The starting design is a 72-residue minibinder that rests mainly on its third helix, with support from helix 2 and nearby loops. Its target is an NrS-1 polymerase-like HBD domain-containing protein from a Poribacteria bacterium.

Target sequence: MKRKTKTTNFDDTKLLDIAMKDDKFSSLWFGGWESNSDSFNTDYPTQFVAELALCKKLAFYWGKDFDAIDRMFQRSGLYCGKWDEQKHKNRTIKQAIKDTEFTYQDGL

Starting binder: QERILESPEFREGLRLLDAMAEEIARKGGGKLTPEQSRVFKRIIRRFSGNLEASDALVQPVRRLRRAMRAAA

Here is the predicted structure of the unmutated complex.
């Protein structure tokens, strides 16, 4: 009797693999907002703009789900202590959801 | 049992990222050379789609970015 399947968060693992093929997502994920970083394919002017851009990508791939966006953002290279401020994360995630018209899963 | 973190290729990737960060820090910051940039992009493209490898790459890449900014 074997019921011990190695259950990963299947949606997170699959969605991350999909999203990482998007060069802008992967650059944002590893914190590529800084202007002196020629190795990263982004030109976001501030950390706030980069955070919003990553949250929009998360809303596209993971859906307009506040908790999923927050969970995945915390795993990213943009995460820092400022994100733990409830007002800051609420504002950023809500704006990203508002700016997202269609999601990846809508086109399935 | 996850084995990507133990693979020789991934461990070498981590060493290369740390070596880049150390070299740039010794120079007082700055941009990656073209060769360093190619190596960095290859590591990211090869490993970043795996959830555990992505987690393991976050801090090394953050250290590299911090070293690069030291000149700014």

Binder residues I44, L57, V58 and V61 gather around target F30, while binder F40 lies against the target's own F40. Along helix 3, L51 and D55 meet target R75, R62 and R65 hydrogen-bond to the target's backbone, and R69 pairs with target E34. All structures and binding effects here are computed predictions, not laboratory measurements.

## Step 1: L51Y/R65L

Does L51Y/R65L improve, impair or maintain binding? It is predicted to impair it severely. Binder L51 lies against target R75, while binder R65 hydrogen-bonds to the backbone of target G31 and touches target G32 and F40. Tyrosine adds bulk and a leucine side chain cannot make that bond, but the variant has no reliable pose to show which matters.

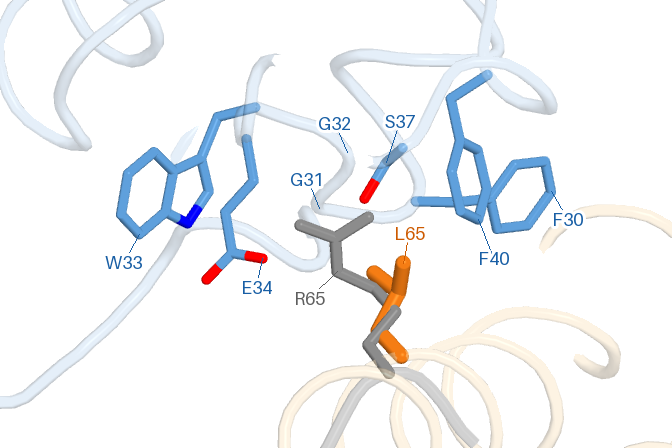
R65L is shown near target F30, G31 and F40, with the old side chain gray, the new one orange and target residues blue. Throughout, dashed lines are the polar contacts of just the one model drawn; the text counts only contacts that most of the models share.

## Step 2: L51W/V61M

Consider L51W/V61M. Does it raise, lower or preserve predicted binding? It lowers it sharply. Both side chains grow, one beside target R75 and the other against target F30 and F40. Crowding is plausible, though the binder cannot be placed with enough certainty to tell.

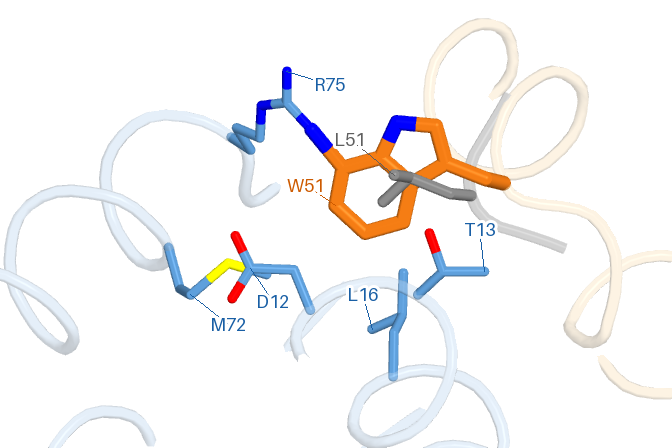
L51W is shown with target T13, L16 and R75.

## Step 3: S48G/A72K

Up, down or flat: predicted binding after S48G/A72K? Far up, and this becomes the running best. Binder S48 rests on target M20 and F30, whereas glycine only grazes target L16 and M20. Its neighbour G49, however, gains a backbone-to-backbone hydrogen bond with target D17, perhaps because glycine lets the loop bend more freely. Binder position 72 makes no lasting contact before or after, so the loop is the likelier explanation, though neither mutation is tested alone.

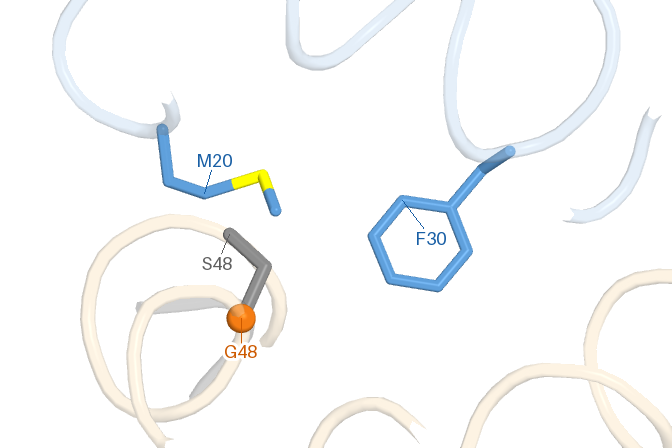
S48G is shown with target M20 and F30.

## Step 4: L51Q/R65T

Plainly, does L51Q/R65T help or harm binding? It harms it badly, in the prediction. In the running best, L51 touches target L16 and R75, and R65 lies on target G31 and F40. Glutamine is more polar than leucine and threonine much shorter than arginine, so both patches may suffer, but no dependable pose emerges to confirm it.

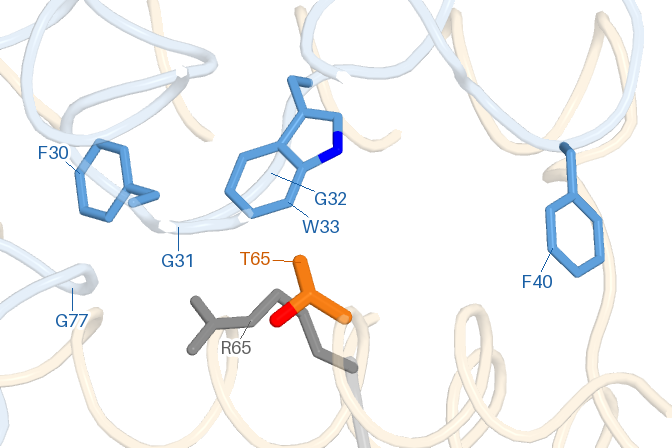
R65T is shown with target F30, G31 and F40.

## Step 5: G28P/K31R

Is G28P/K31R expected to improve, impair or maintain binding? It likely improves it, and both mutations join the running best. Binder K31 simply touches target S37, while arginine forms a salt bridge with target D38. Binder position 28 has no regular target contact either way, although proline may stiffen its loop. Either could contribute.

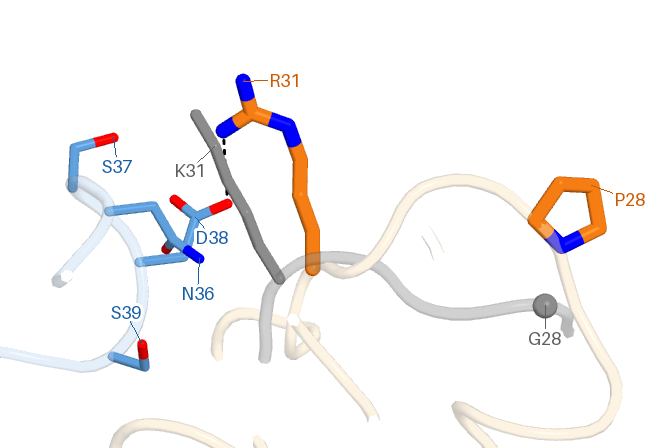
K31R and G28P are shown with target S37, D38 and S39.

## Step 6: F40M/D55W

Consider F40M/D55W. Does it raise, lower or preserve modelled binding? It lowers it greatly. Methionine still reaches target F40, but without an aromatic ring. Tryptophan leans on target R75 where aspartate made a salt bridge, and binder L51 loses its hold on that arginine. Packing gained elsewhere apparently cannot make up for these changes.

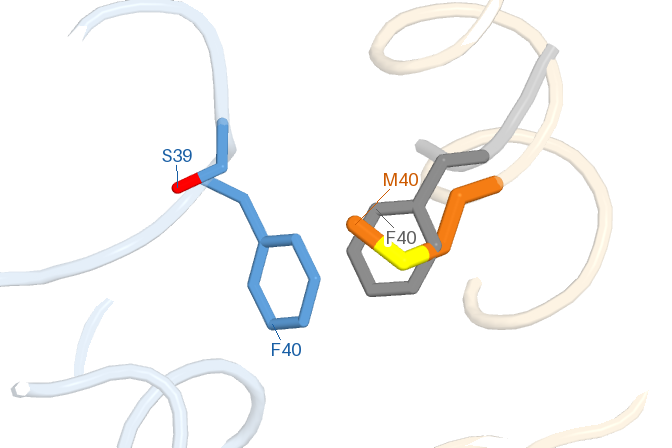
Binder F40M is shown with target S39 and F40.

## Step 7: S37E/R65G

Up, down or flat: computed binding after S37E/R65G? Down. Binder S37 hydrogen-bonds to the backbone of target D38. Glutamate keeps that bond and adds others to target S37 and S39, but brings its negative charge close to that of target D38. Glycine gives up binder R65's bond to target G31 and only brushes target S35 and F40. The repulsion, the missing arginine or both may outweigh the new bonds.

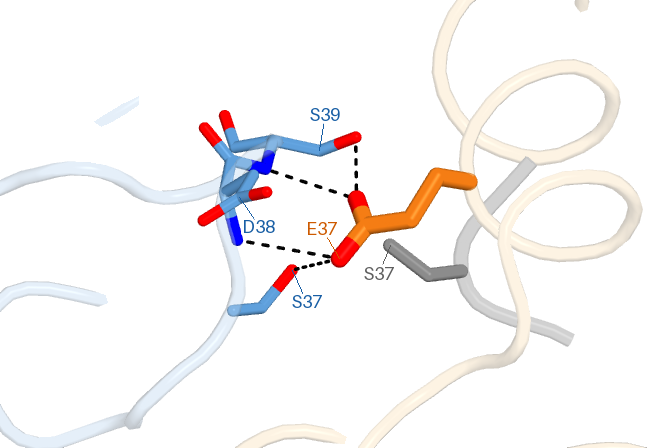
Binder S37E is shown with target S37, D38 and S39.

## Step 8: Q59P/R62K/M68Q

Does Q59P/R62K/M68Q help or harm? It helps predicted binding, and all three mutations are carried forward. Binder K62 keeps arginine's hydrogen bond to the backbone of target Y79, and rests against target G77 instead of bonding to it. Binder position 68 leaves target F40 for a faint touch on target N36, and position 59 stays out of steady contact.

Elsewhere, binder R45 gains a salt bridge with target D23, and binder K41 and V58 settle on target F40 and F30 respectively. A subtle reseating of the helices may explain the gain, but no single mutation can be credited.

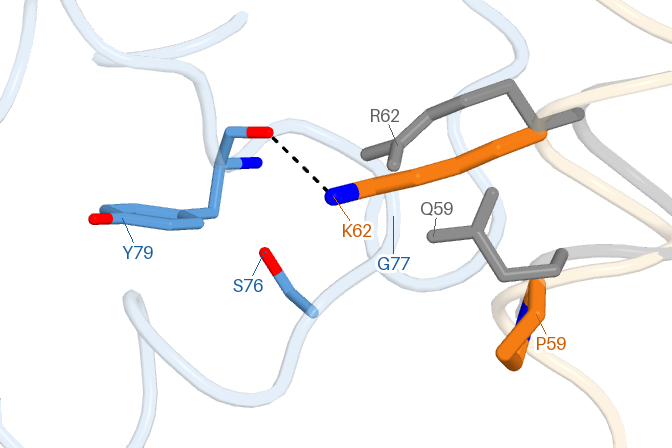
R62K and Q59P are shown with target S76, G77 and Y79.

## Step 9: R45K/Q68M/K72A

Would R45K/Q68M/K72A improve, impair or maintain binding? It is expected to impair it. Lysine preserves the salt bridge to target D23, and methionine trades a light touch on target N36 for packing against target W33 and F40. But the binder shifts, and the salt bridges that the running best makes from K72 and R69 to target E34 both disappear. They may be worth more than the added packing.

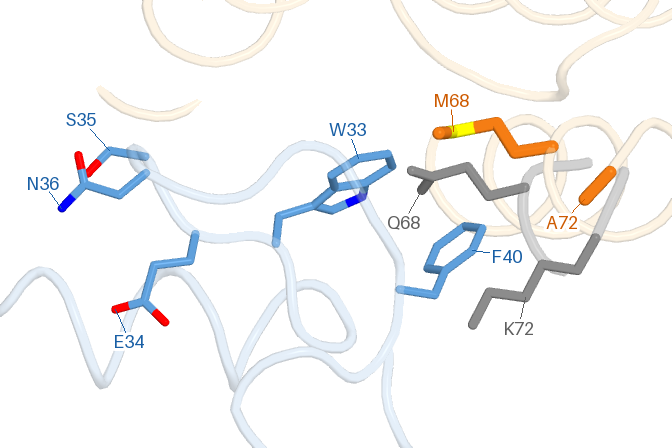
Q68M and K72A are shown with target W33, E34 and F40.

## Step 10: V58R/K72D

Consider V58R/K72D. Does it raise, lower or preserve predicted binding? It lowers it. Binder V58 sits on target F30 and S76, while arginine leaves the ring to run along target R75, S76 and G77, bonding to the backbone there. Aspartate swaps the salt bridge with target E34 for a hydrogen bond to target N36. Losing either the nonpolar contact or the charge pair could account for the drop.

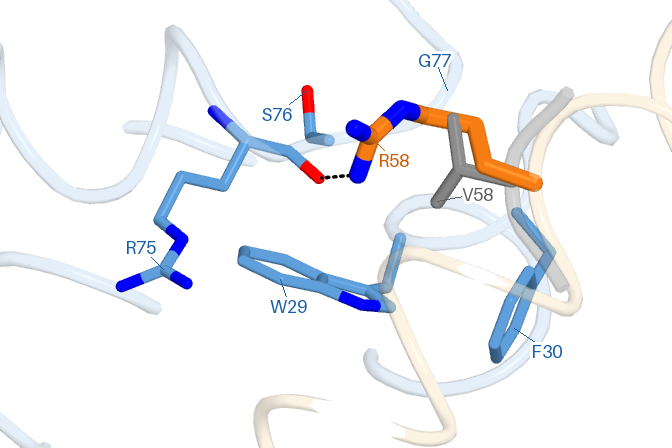
V58R is shown with target F30, R75, S76 and G77.

## Step 11: V58N/V61I/R65E

Up, down or flat: modelled binding after V58N/V61I/R65E? Down. Asparagine bonds to the backbone of target R75 but puts a polar group beside target F30. Isoleucine keeps target F30 and also reaches target F40. Glutamate bonds to target S37 and S39, giving up arginine's backbone bonds to target F30 and G31 and its salt bridge with target D38. The charge reversal is a reasonable suspect, though it is not isolated.

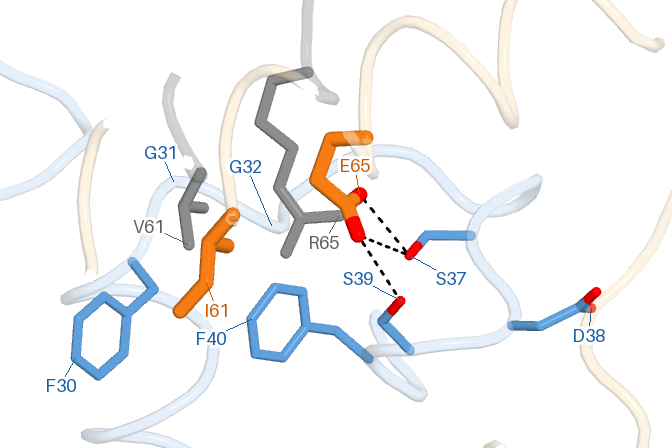
R65E and V61I are shown with target F30, G31, D38 and F40.

## Step 12: I44W/R45H

Put simply, does I44W/R45H help or harm? It does great harm to predicted binding. Binder I44 touches target F30, and tryptophan spreads further, over target M20, S26, S27 and F40. Histidine loses the salt bridge to target D23, and binder R69 parts from target E34. The wider contact seems a poor exchange for those charge pairs, and the large ring may itself fit badly.

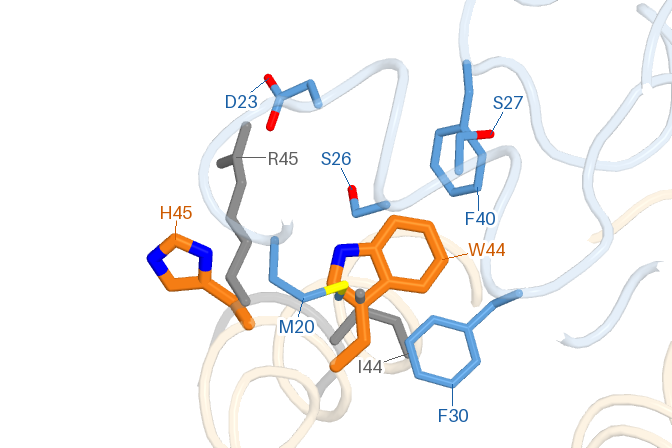
I44W and R45H are shown with target M20, D23, F30 and F40.

## Step 13: L32A/R65N

Does L32A/R65N improve, impair or maintain binding? The prediction is that it impairs it heavily. In the running best, L32 lies against target D38, while R65 pairs with that aspartate and bonds to the backbone of target F30 and G31. The shorter replacements probably cannot reach as far, but there is no trustworthy pose to check.

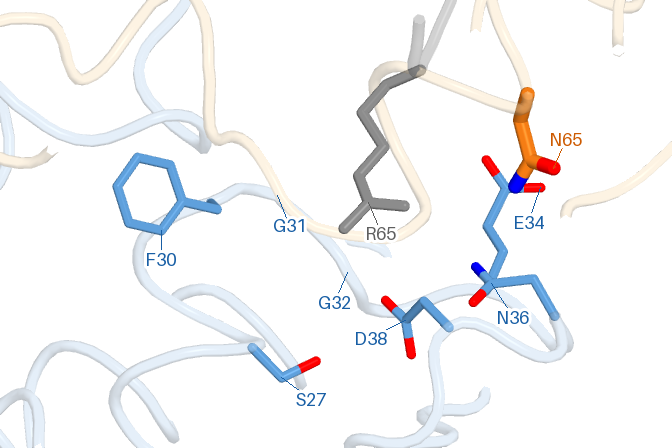
R65N is laid onto the earlier design's pose, with target F30, G31 and D38.

## Step 14: N50M/L51F

Consider N50M/L51F. Does it raise, lower or preserve computed binding? It lowers it steeply. Methionine loses asparagine's glancing contact with target L16. Phenylalanine keeps leucine's partners, target T13, L16 and R75, and adds target D12, yet the backbone bond between binder G49 and target D17 is gone. Either mutation may pull the adjoining loop out of position.

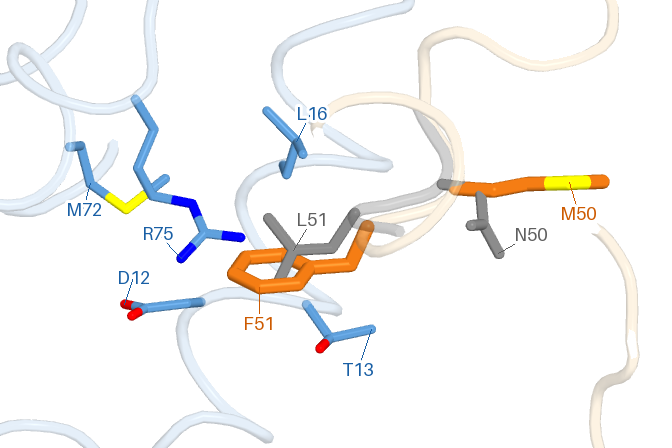
L51F and N50M are shown with target D12, T13, L16 and R75.

## Step 15: R31L/L51Q

Up, down or flat: expected binding after R31L/L51Q? Far down. Binder R31 no longer has a stable contact in the running best, and leucine only skims target S35 and N36. Glutamine hydrogen-bonds to target T13 and stays on target R75 but leaves target L16, and binder G49 again loses target D17. Together with step 4, this suggests that a polar side chain suits position 51 poorly.

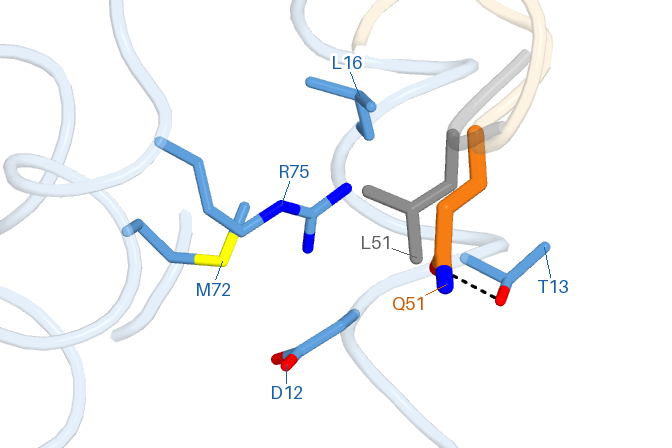
L51Q is shown with target T13, L16 and R75.

## Step 16: I44S/Q68G

Does I44S/Q68G help or harm binding? It is predicted to harm it severely. Serine still touches target F30 but offers far less nonpolar surface than isoleucine. Glycine loses a faint contact with target N36 and may loosen helix 3. The binder shifts, its K41 leaves target F40, and its G49 and R65 lose their bonds to the backbone of target D17 and F30 respectively.

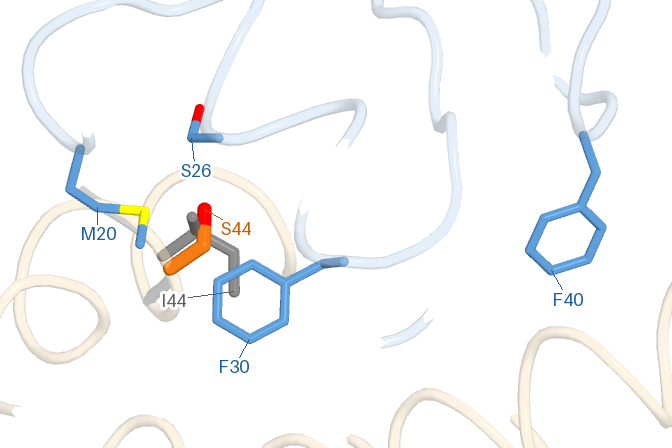
I44S is shown with target M20, S26, F30 and F40.

## What does this target want from a binder?

The best design overall comes from step 8. It carries G28P/K31R/S48G/Q59P/R62K/M68Q/A72K, has a confidently modelled interface, and is predicted to bind far better than the start.

Final binder: QERILESPEFREGLRLLDAMAEEIARKPGGRLTPEQSRVFKRIIRRFGGNLEASDALVPPVKRLRRAQRAAK

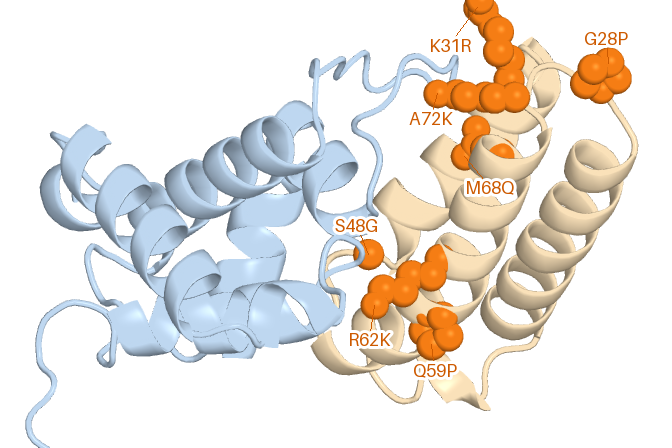
The final complex is shown with the target pale blue, the binder pale orange and side chains that differ from the start as orange spheres.

Every step changes several residues, so preferences at single positions are inferences. The predictions favor a core of aliphatic side chains, binder I44, L57, V58 and V61, around target F30, with binder F40 against target F40. They favor leucine at binder position 51, where every aromatic or polar replacement comes with a large loss. They also favor a loop with glycine at 48 that brings binder G49 to the backbone of target D17.

Around that core, the favored design matches charges: binder D55 with target R75, binder R45 with target D23, and binder R69 and K72 with target E34. Binder S54 and K62 add hydrogen bonds to target W29 and Y79. A long, positive arginine at binder position 65 reaches both target D38 and the backbone of target F30 and G31, and every variant lacking it fares worse.

The predictions argue against very bulky or polar side chains in the core, and against removing or reversing the paired charges. Extra contacts tend not to pay when they cost those salt bridges or the loop's backbone bond.